The starting design was a 70-residue minibinder that lay against a bacterial AraC-type arabinose-binding/dimerisation domain-containing protein, using its N-terminal loop and helices 1 and 3.

Target: MPVHNWDKLERVALNPVITGKVVQTEKAMVARITCPVGQVNMHTHDFDQITNMLRGKMRWVIEGEGEFIVGPNDVMLMKAGLAHGGEVLEEAEYLDVFVPPRQDFSWYKQKL

Starting binder: GPDYSGFDLENLSPEELYKLIRRNLRLAGVKNKTDADFDAIVKKHGLDPNDPEFADKLMEAVMEEIEREQ

Modelled complex:
């Protein structure tokens, strides 16, 4: 089925405090993520990440680029290997695009 | 330690962490449990909110209770 609806997709716990919904092809993944207020430690990964902010507010640091305050309609580009992290200032919802698809979402027990 | 996509649980108070976990579980489909129901699970499984592994242990305990109810 090539057409999906975000509202109808199964919401899963990605970890104890973050939920999301996922669609993908062999080459890219899109995750619609809800993230509470809190700290996100600086981290790196071996895939590109594009974050499209839908709601909320974050203070985000991207290695070599500086610090940014992002909110609705902002788009962040995080190339593979760049450290990034920061603080979620208001509960955020966003679309993350991962290229290639990440494989480290546990889908925490998948069927909660 | 658990990999939560960088999200730092250590800067949350035990009460704030527990509140977020209950909310997360409800968003993920656990809608028939009140705060008192979760408190009962915490007591039944001997969970300690100050335990660094509290979040993982609570998630496992809730899943066990849901499976038992099916």
């Amino acid at each position: 089925m090539p057409v999906h609806n975000w509202d109808k997709l199964e919401r899963v716990a990605l970890n104890p405090v973050i939920t999301g919904k996922v669609v993908q092809t062999e080459k890219a993944m899109v995750a619609r993520i809800t993230c509470p207020v809190g700290q996100v430690n600086m981290h790196t990964h071996d895939f590109d990440q594009i974050t499209n902010m839908l709601r909320g507010k974050m203070r985000w640091v991207i290695e070599g680029e500086g610090e940014f305050i992002v909110g609705p309609n902002d788009v962040m580009l995080m190339k593979a290997g760049l450290a990034h992290g920061g603080e979620v200032l208001e509960e955020a919802e966003y679309l993350d695009v991962f290229v290639p698809p990440r494989q480290d979402f546990s889908w925490y027990k998948q069927k909660l | 330690g658990p990999d939560y996509s960088g999200f730092d649980l250590e800067n949350l108070s035990p009460e704030e962490l527990y509140k977020l976990i209950r909310r997360n579980l409800r968003l993920a489909g656990v809608k028939n449990k009140t705060d008192a129901d979760f408190d009962a699970i915490v007591k039944k499984h001997g969970l300690d909110p100050n335990d660094p592994e509290f979040a993982d242990k609570l998630m496992e305990a809730v899943m066990e209770e849901i499976e038992r109810e099916q």

The loop made backbone hydrogen bonds with target Q39 and N41, and F7 settled among target V17, I18 and C35 to G38. From helix 1, N24 hydrogen-bonded to the target backbone around P16, a proline that helix 3 also touched. Residues belong to the binder unless identified as the target's. All structures and binding outcomes here were predicted by computer, not measured.

## Mutant 1: L17E+L25F

In helix 1, L17 grazed target V17 and L25 grazed target L112. The mutant ranked lower than the starting design, the initial baseline. It could not be placed reliably, and such marginal contacts do not explain the drop.

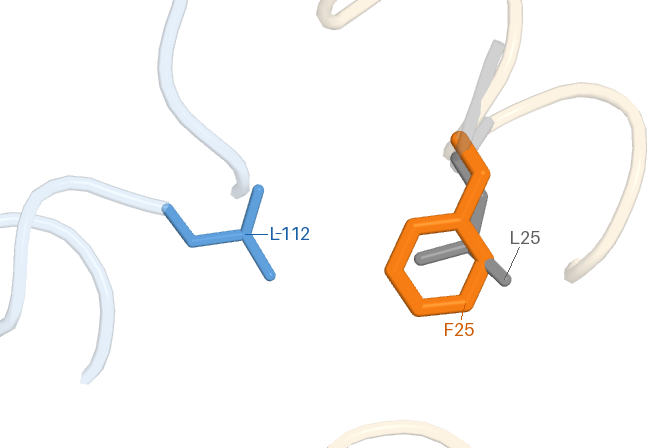
L25F beside target L112, with the old side chain gray, the new one orange and target residues blue. Only one of the repeated predictions is pictured each time, with dashes for its possible hydrogen bonds; the text follows the consensus of the predictions, so the two can differ.

## Mutant 2: N11H+N24Q

N11, in the loop, only brushed target Q39, whereas N24 bonded to the backbone of target N15, P16, I18 and T19. Predicted affinity decreased, and the pose was uncertain. Glutamine's extra methylene may carry the amide past its backbone partners.

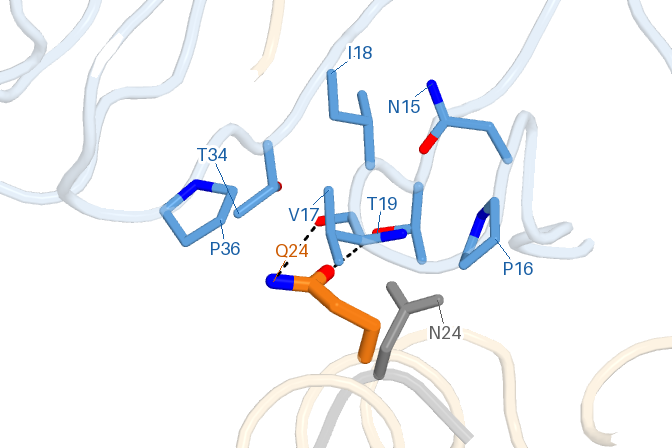
N24Q against target N15 to T19.

## Mutant 3: Y4L+A28D

Y4 lay on target N15 and P16, and A28, in helix 1, on target V12 and A13. This pair came out behind in the prediction. No dependable pose emerged, but a carboxylate beside those nonpolar side chains could be costly to desolvate.

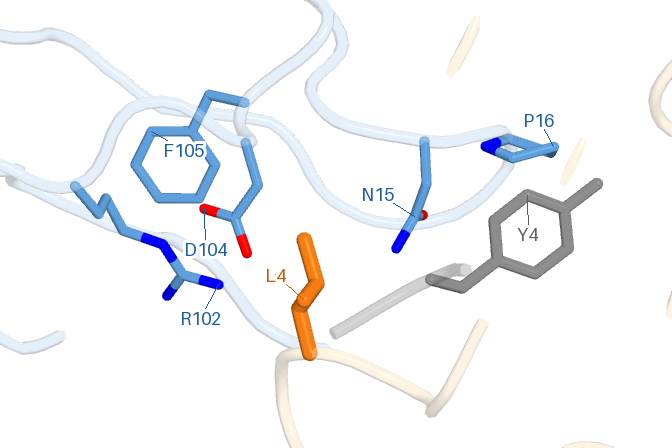
Y4L, overlaid on the earlier pose, near target N15, P16 and D104.

## Mutant 4: N24I+L27Y

N24 gripped the target backbone, and L27, a turn along, rested on target T19. The mutant ranked far lower, with no trustworthy placement. Isoleucine cannot form side-chain hydrogen bonds, a likely cause, although the bulky tyrosine may have contributed.

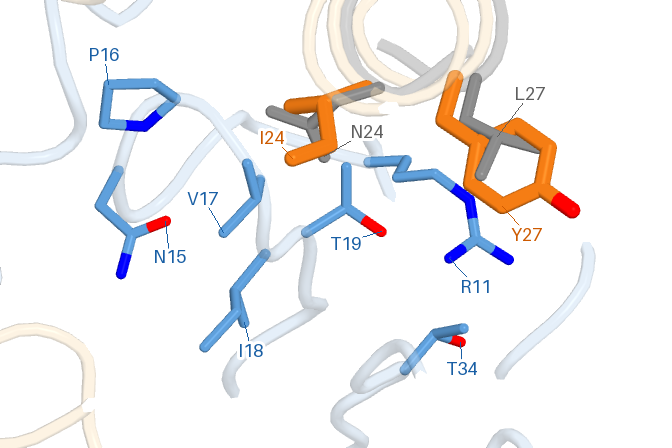
N24I+L27Y, overlaid on the earlier pose, with target R11, N15 to T19 and T34.

## Mutant 5: Y4N+D56Y

Y4 covered target N15 and P16, while D56, in helix 3, scarcely reached that proline. Predicted affinity increased, and this became the baseline. N4 hydrogen-bonded to target D104, and Y56 packed against target P16 and W107. E60 also engaged that tryptophan, though M63 left target L112. An aromatic ring suits proline and tryptophan surfaces, and an amide suits a carboxylate, so either substitution could have helped.

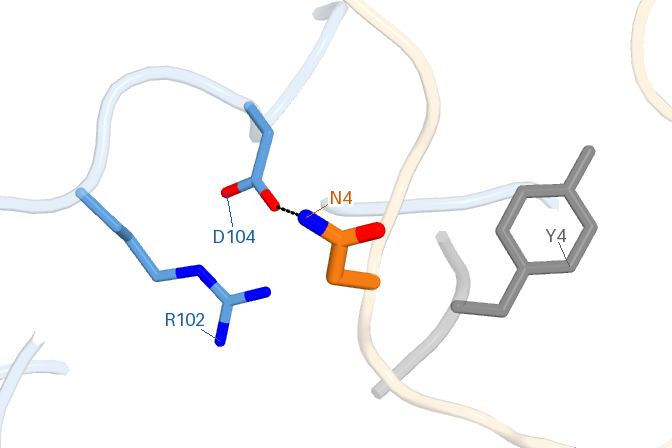
Y4N near target R102 and D104, with the old binder overlaid on the new pose.

## Mutant 6: S5I+R26E

S5 hydrogen-bonded to target N15 and, through its backbone, to target H43; R26, in helix 1, had no lasting target contact. The mutant ranked higher, and both substitutions were kept. I5 preserved the backbone bond and nestled against target L14, N15 and F105. Covering this largely nonpolar patch probably outweighed the lost hydroxyl, though the charge reversal was not tested separately.

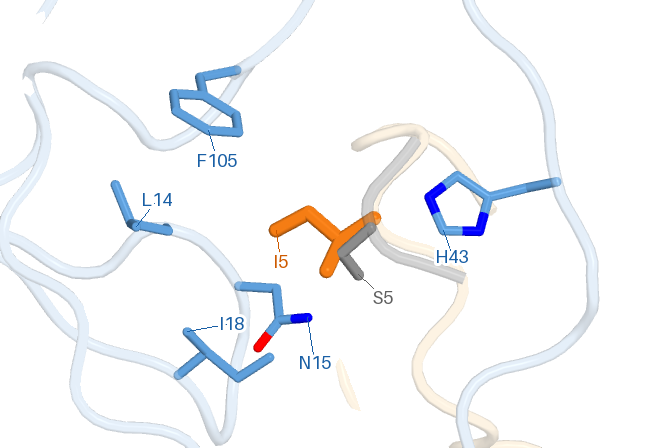
S5I among target L14, N15, H43 and F105.

## Mutant 7: G6L+Y56V

G6 paired backbone to backbone with target N41, and Y56 spanned target P16 and W107. Predicted affinity fell sharply. L6 kept its bond and touched target H43, but V56 no longer reached the tryptophan, and I5 lost target L14. Valine was probably too short, and leucine may have strained the loop.

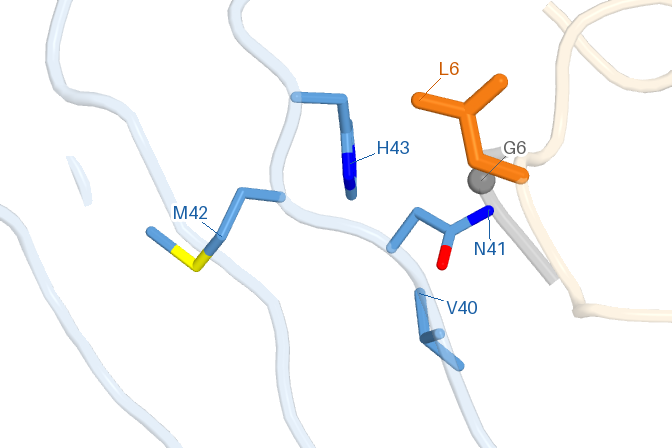
G6L alongside target V40 to H43.

## Mutant 8: D8Y+N24K

D8 shared a backbone hydrogen bond with target Q39. N24 bonded to the backbone of target P16 and touched target V17 and T19. The pair ranked far worse, leaving the binding mode unresolved. A long, charged lysine seems a poor replacement for a compact amide held against backbone.

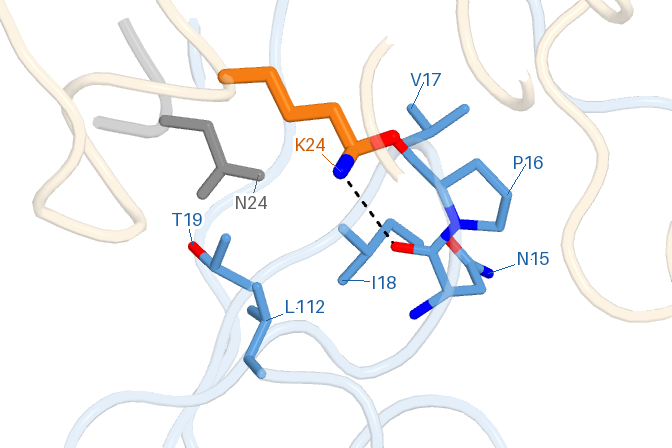
N24K with target N15 to T19 and L112.

## Mutant 9: D3T+L27Q

D3 leaned on target N15, and L27 on target R11 and T34. These substitutions were expected to reduce affinity. T3 moved to target D104 and Q27 hydrogen-bonded to target T19, while I5 came away from target L14 and N15. The new polar bond perhaps could not repay the lost packing.

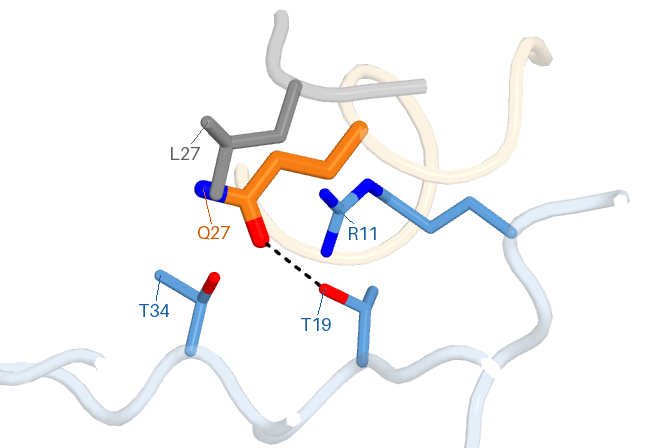
L27Q near target R11, T19 and T34.

## Mutant 10: F7Y+L27K

F7 filled the site between target V17, I18 and C35 to G38, and L27 again lay on target R11 and T34. The ranking was essentially unchanged, so the baseline stayed. Y7 retained the ring contacts and bonded to the backbone of target V37. K27 formed a salt bridge with target E91 but approached positively charged target R55, and N24 lost its bond to target P16. Gains and losses may have cancelled.

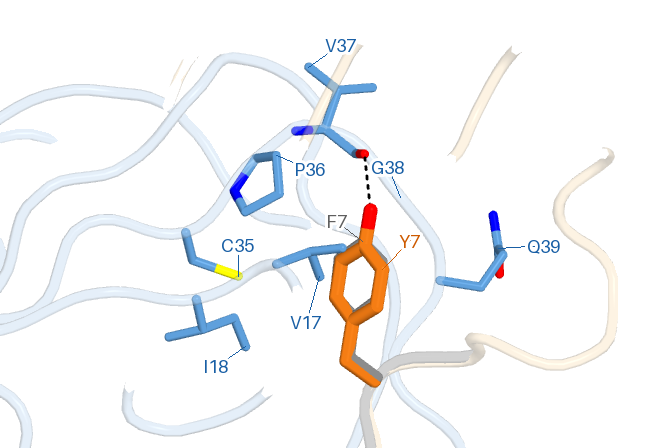
F7Y amid target V17, I18 and C35 to Q39.

## Mutant 11: A55K+Y56M

Both helix 3 residues touched target P16, and Y56 also met target W107. The mutant ranked worse. K55 only skimmed the proline, M56 kept just the tryptophan, and I5 lost its bond to target H43. Poorer coverage of the proline is a plausible cause.

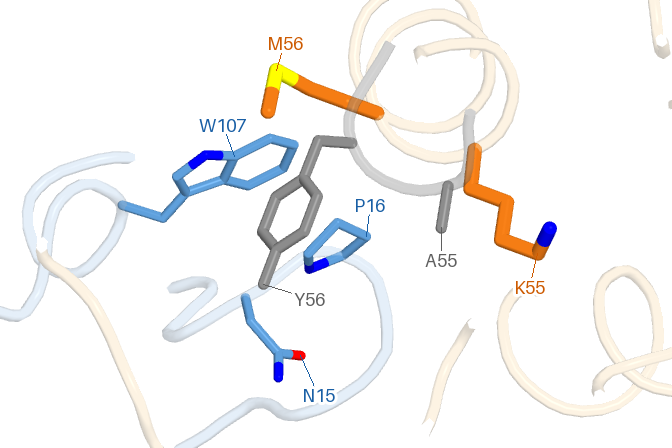
A55K+Y56M beside target N15, P16 and W107.

## Mutant 12: G6F+Y56M

G6 held the backbone of target N41, while Y56 bridged target P16 and W107. The prediction put this pair behind the baseline. M56 retained both partners, and F6 kept the backbone pairing and reached target H43, but the pose shifted, separating N4 from target R102 and I5 from target L14. Bulk at position 6 may have displaced the loop, or methionine may replace the ring poorly.

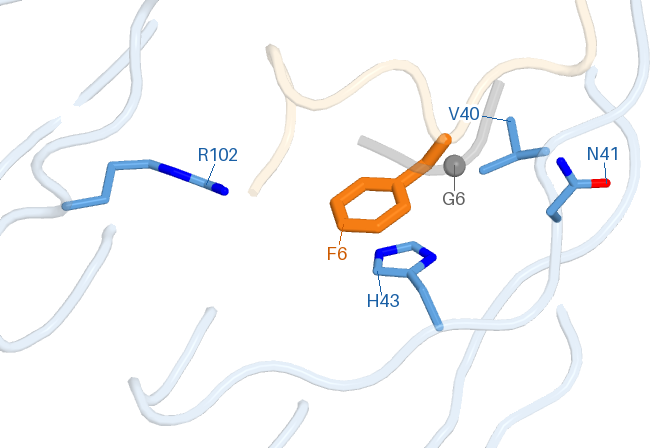
G6F near target V40, N41, H43 and R102.

## Mutant 13: A28Q+K33Y

A28 now touched target L112, and K33, in a loop, had no persistent target partner. The mutant came out ahead in the prediction and became the baseline. Q28 stretched across target R11, V12 and L112, and N24 regained its bond to the backbone of target N15. Y33 made no steady contact, so the longer, neutral glutamine is the likelier contributor, although neither was tested alone.

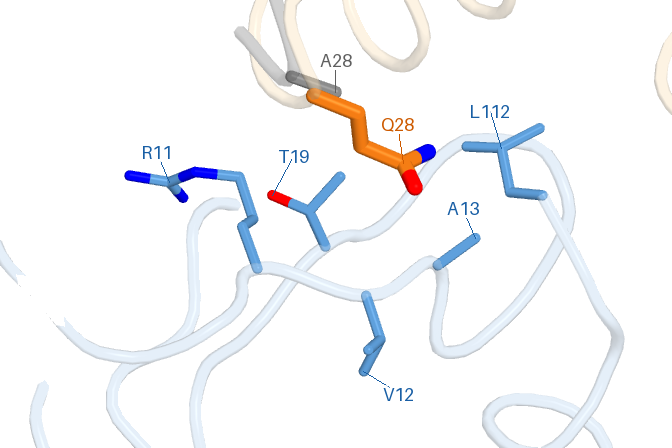
A28Q with target R11, V12 and L112.

## Mutant 14: D3P+L20A

D3 lightly brushed target L14 and N15, while L20, in helix 1, sat on target V17 and P36. Predicted affinity dropped steeply. P3 gained contacts with target L14, D104, F105 and W107, and A20 kept the leucine's partners, so the contacts offer little explanation. Alanine may have left a cavity, or proline may have constrained the loop, where N4 lost its bond to target T44.

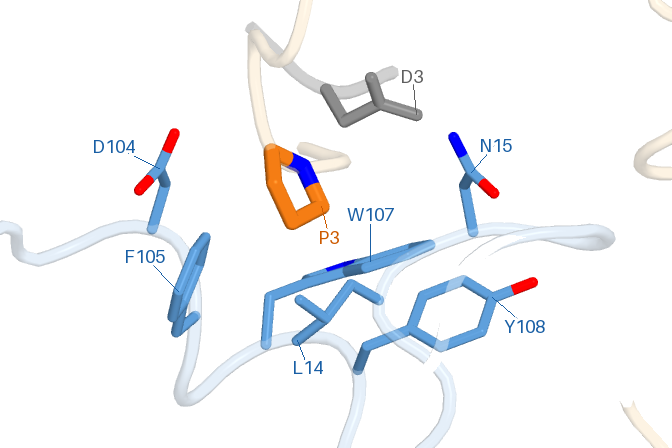
D3P near target L14, D104, F105 and W107.

## Mutant 15: I5P+I21Q

I5 packed against target L14, N15 and F105; I21, in helix 1, hardly met target P16 and V17. This mutant ranked far below the baseline. Q21 remained peripheral, while P5 touched only target H43 and no longer hydrogen-bonded to it. N4 also lost target T44 and R102. Proline's rigid ring and missing backbone NH probably disrupted the loop's fit.

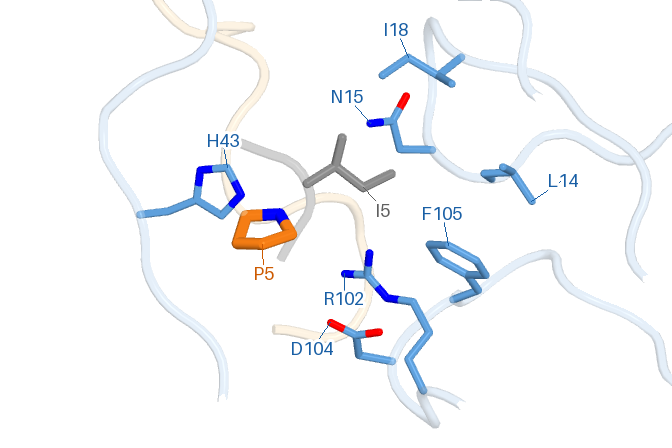
I5P among target L14, N15, H43 and F105.

## Mutant 16: N4Y+I5S

These substitutions restored the starting residues where N4 bonded to target T44, R102 and D104 and I5 covered target L14, N15 and F105. They were expected to reduce affinity greatly. Y4 lay on target D104 and bonded through its backbone to target H43, while S5 made only glancing contacts. This supports the value of N4 and I5 together, without separating them.

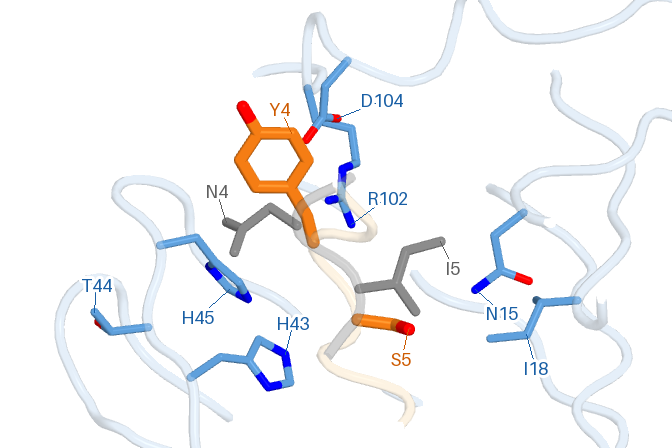
N4Y+I5S with target N15, H43, T44, R102 and D104.

## The final design

The best design was mutant 13, carrying Y4N+S5I+R26E+A28Q+K33Y+D56Y. It ranked far higher than the start, with a confidently predicted interface.

Final binder: GPDNIGFDLENLSPEELYKLIRRNLELQGVKNYTDADFDAIVKKHGLDPNDPEFAYKLMEAVMEEIEREQ

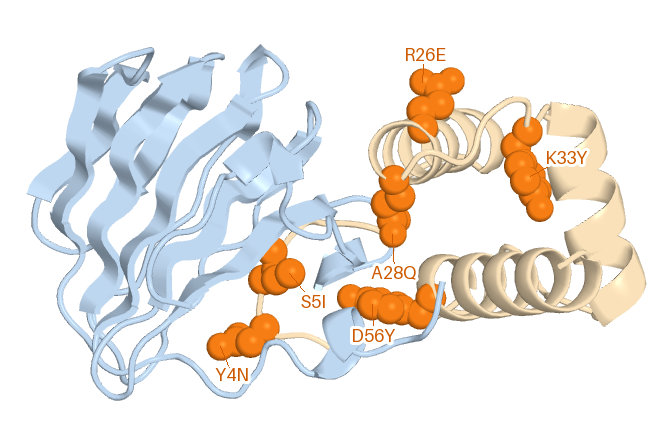
The final complex, with the target pale blue, the binder pale orange and side chains that differ from the start as orange spheres.

The predictions favored a loop whose backbone bonds to target Q39, N41 and H43. It carried a small amide at position 4 for target T44 and D104, a branched hydrophobe at 5 for target L14 and F105, glycine at 6, and an aromatic ring at 7, where tyrosine also appeared acceptable.

On helix 1, they favored leucine at 20, asparagine at 24 against the target backbone, and glutamine at 28, while position 27 seemed to tolerate lysine. Helix 3 did best with alanine at 55 and tyrosine at 56, covering target P16 and W107 together with M59 and M63.

Because substitutions came in pairs, individual preferences remain inferences. On that basis, the predictions argued against replacing N24, shrinking L20, removing the ring at 56, adding bulk at 6, or placing proline at 5 or aspartate at 28.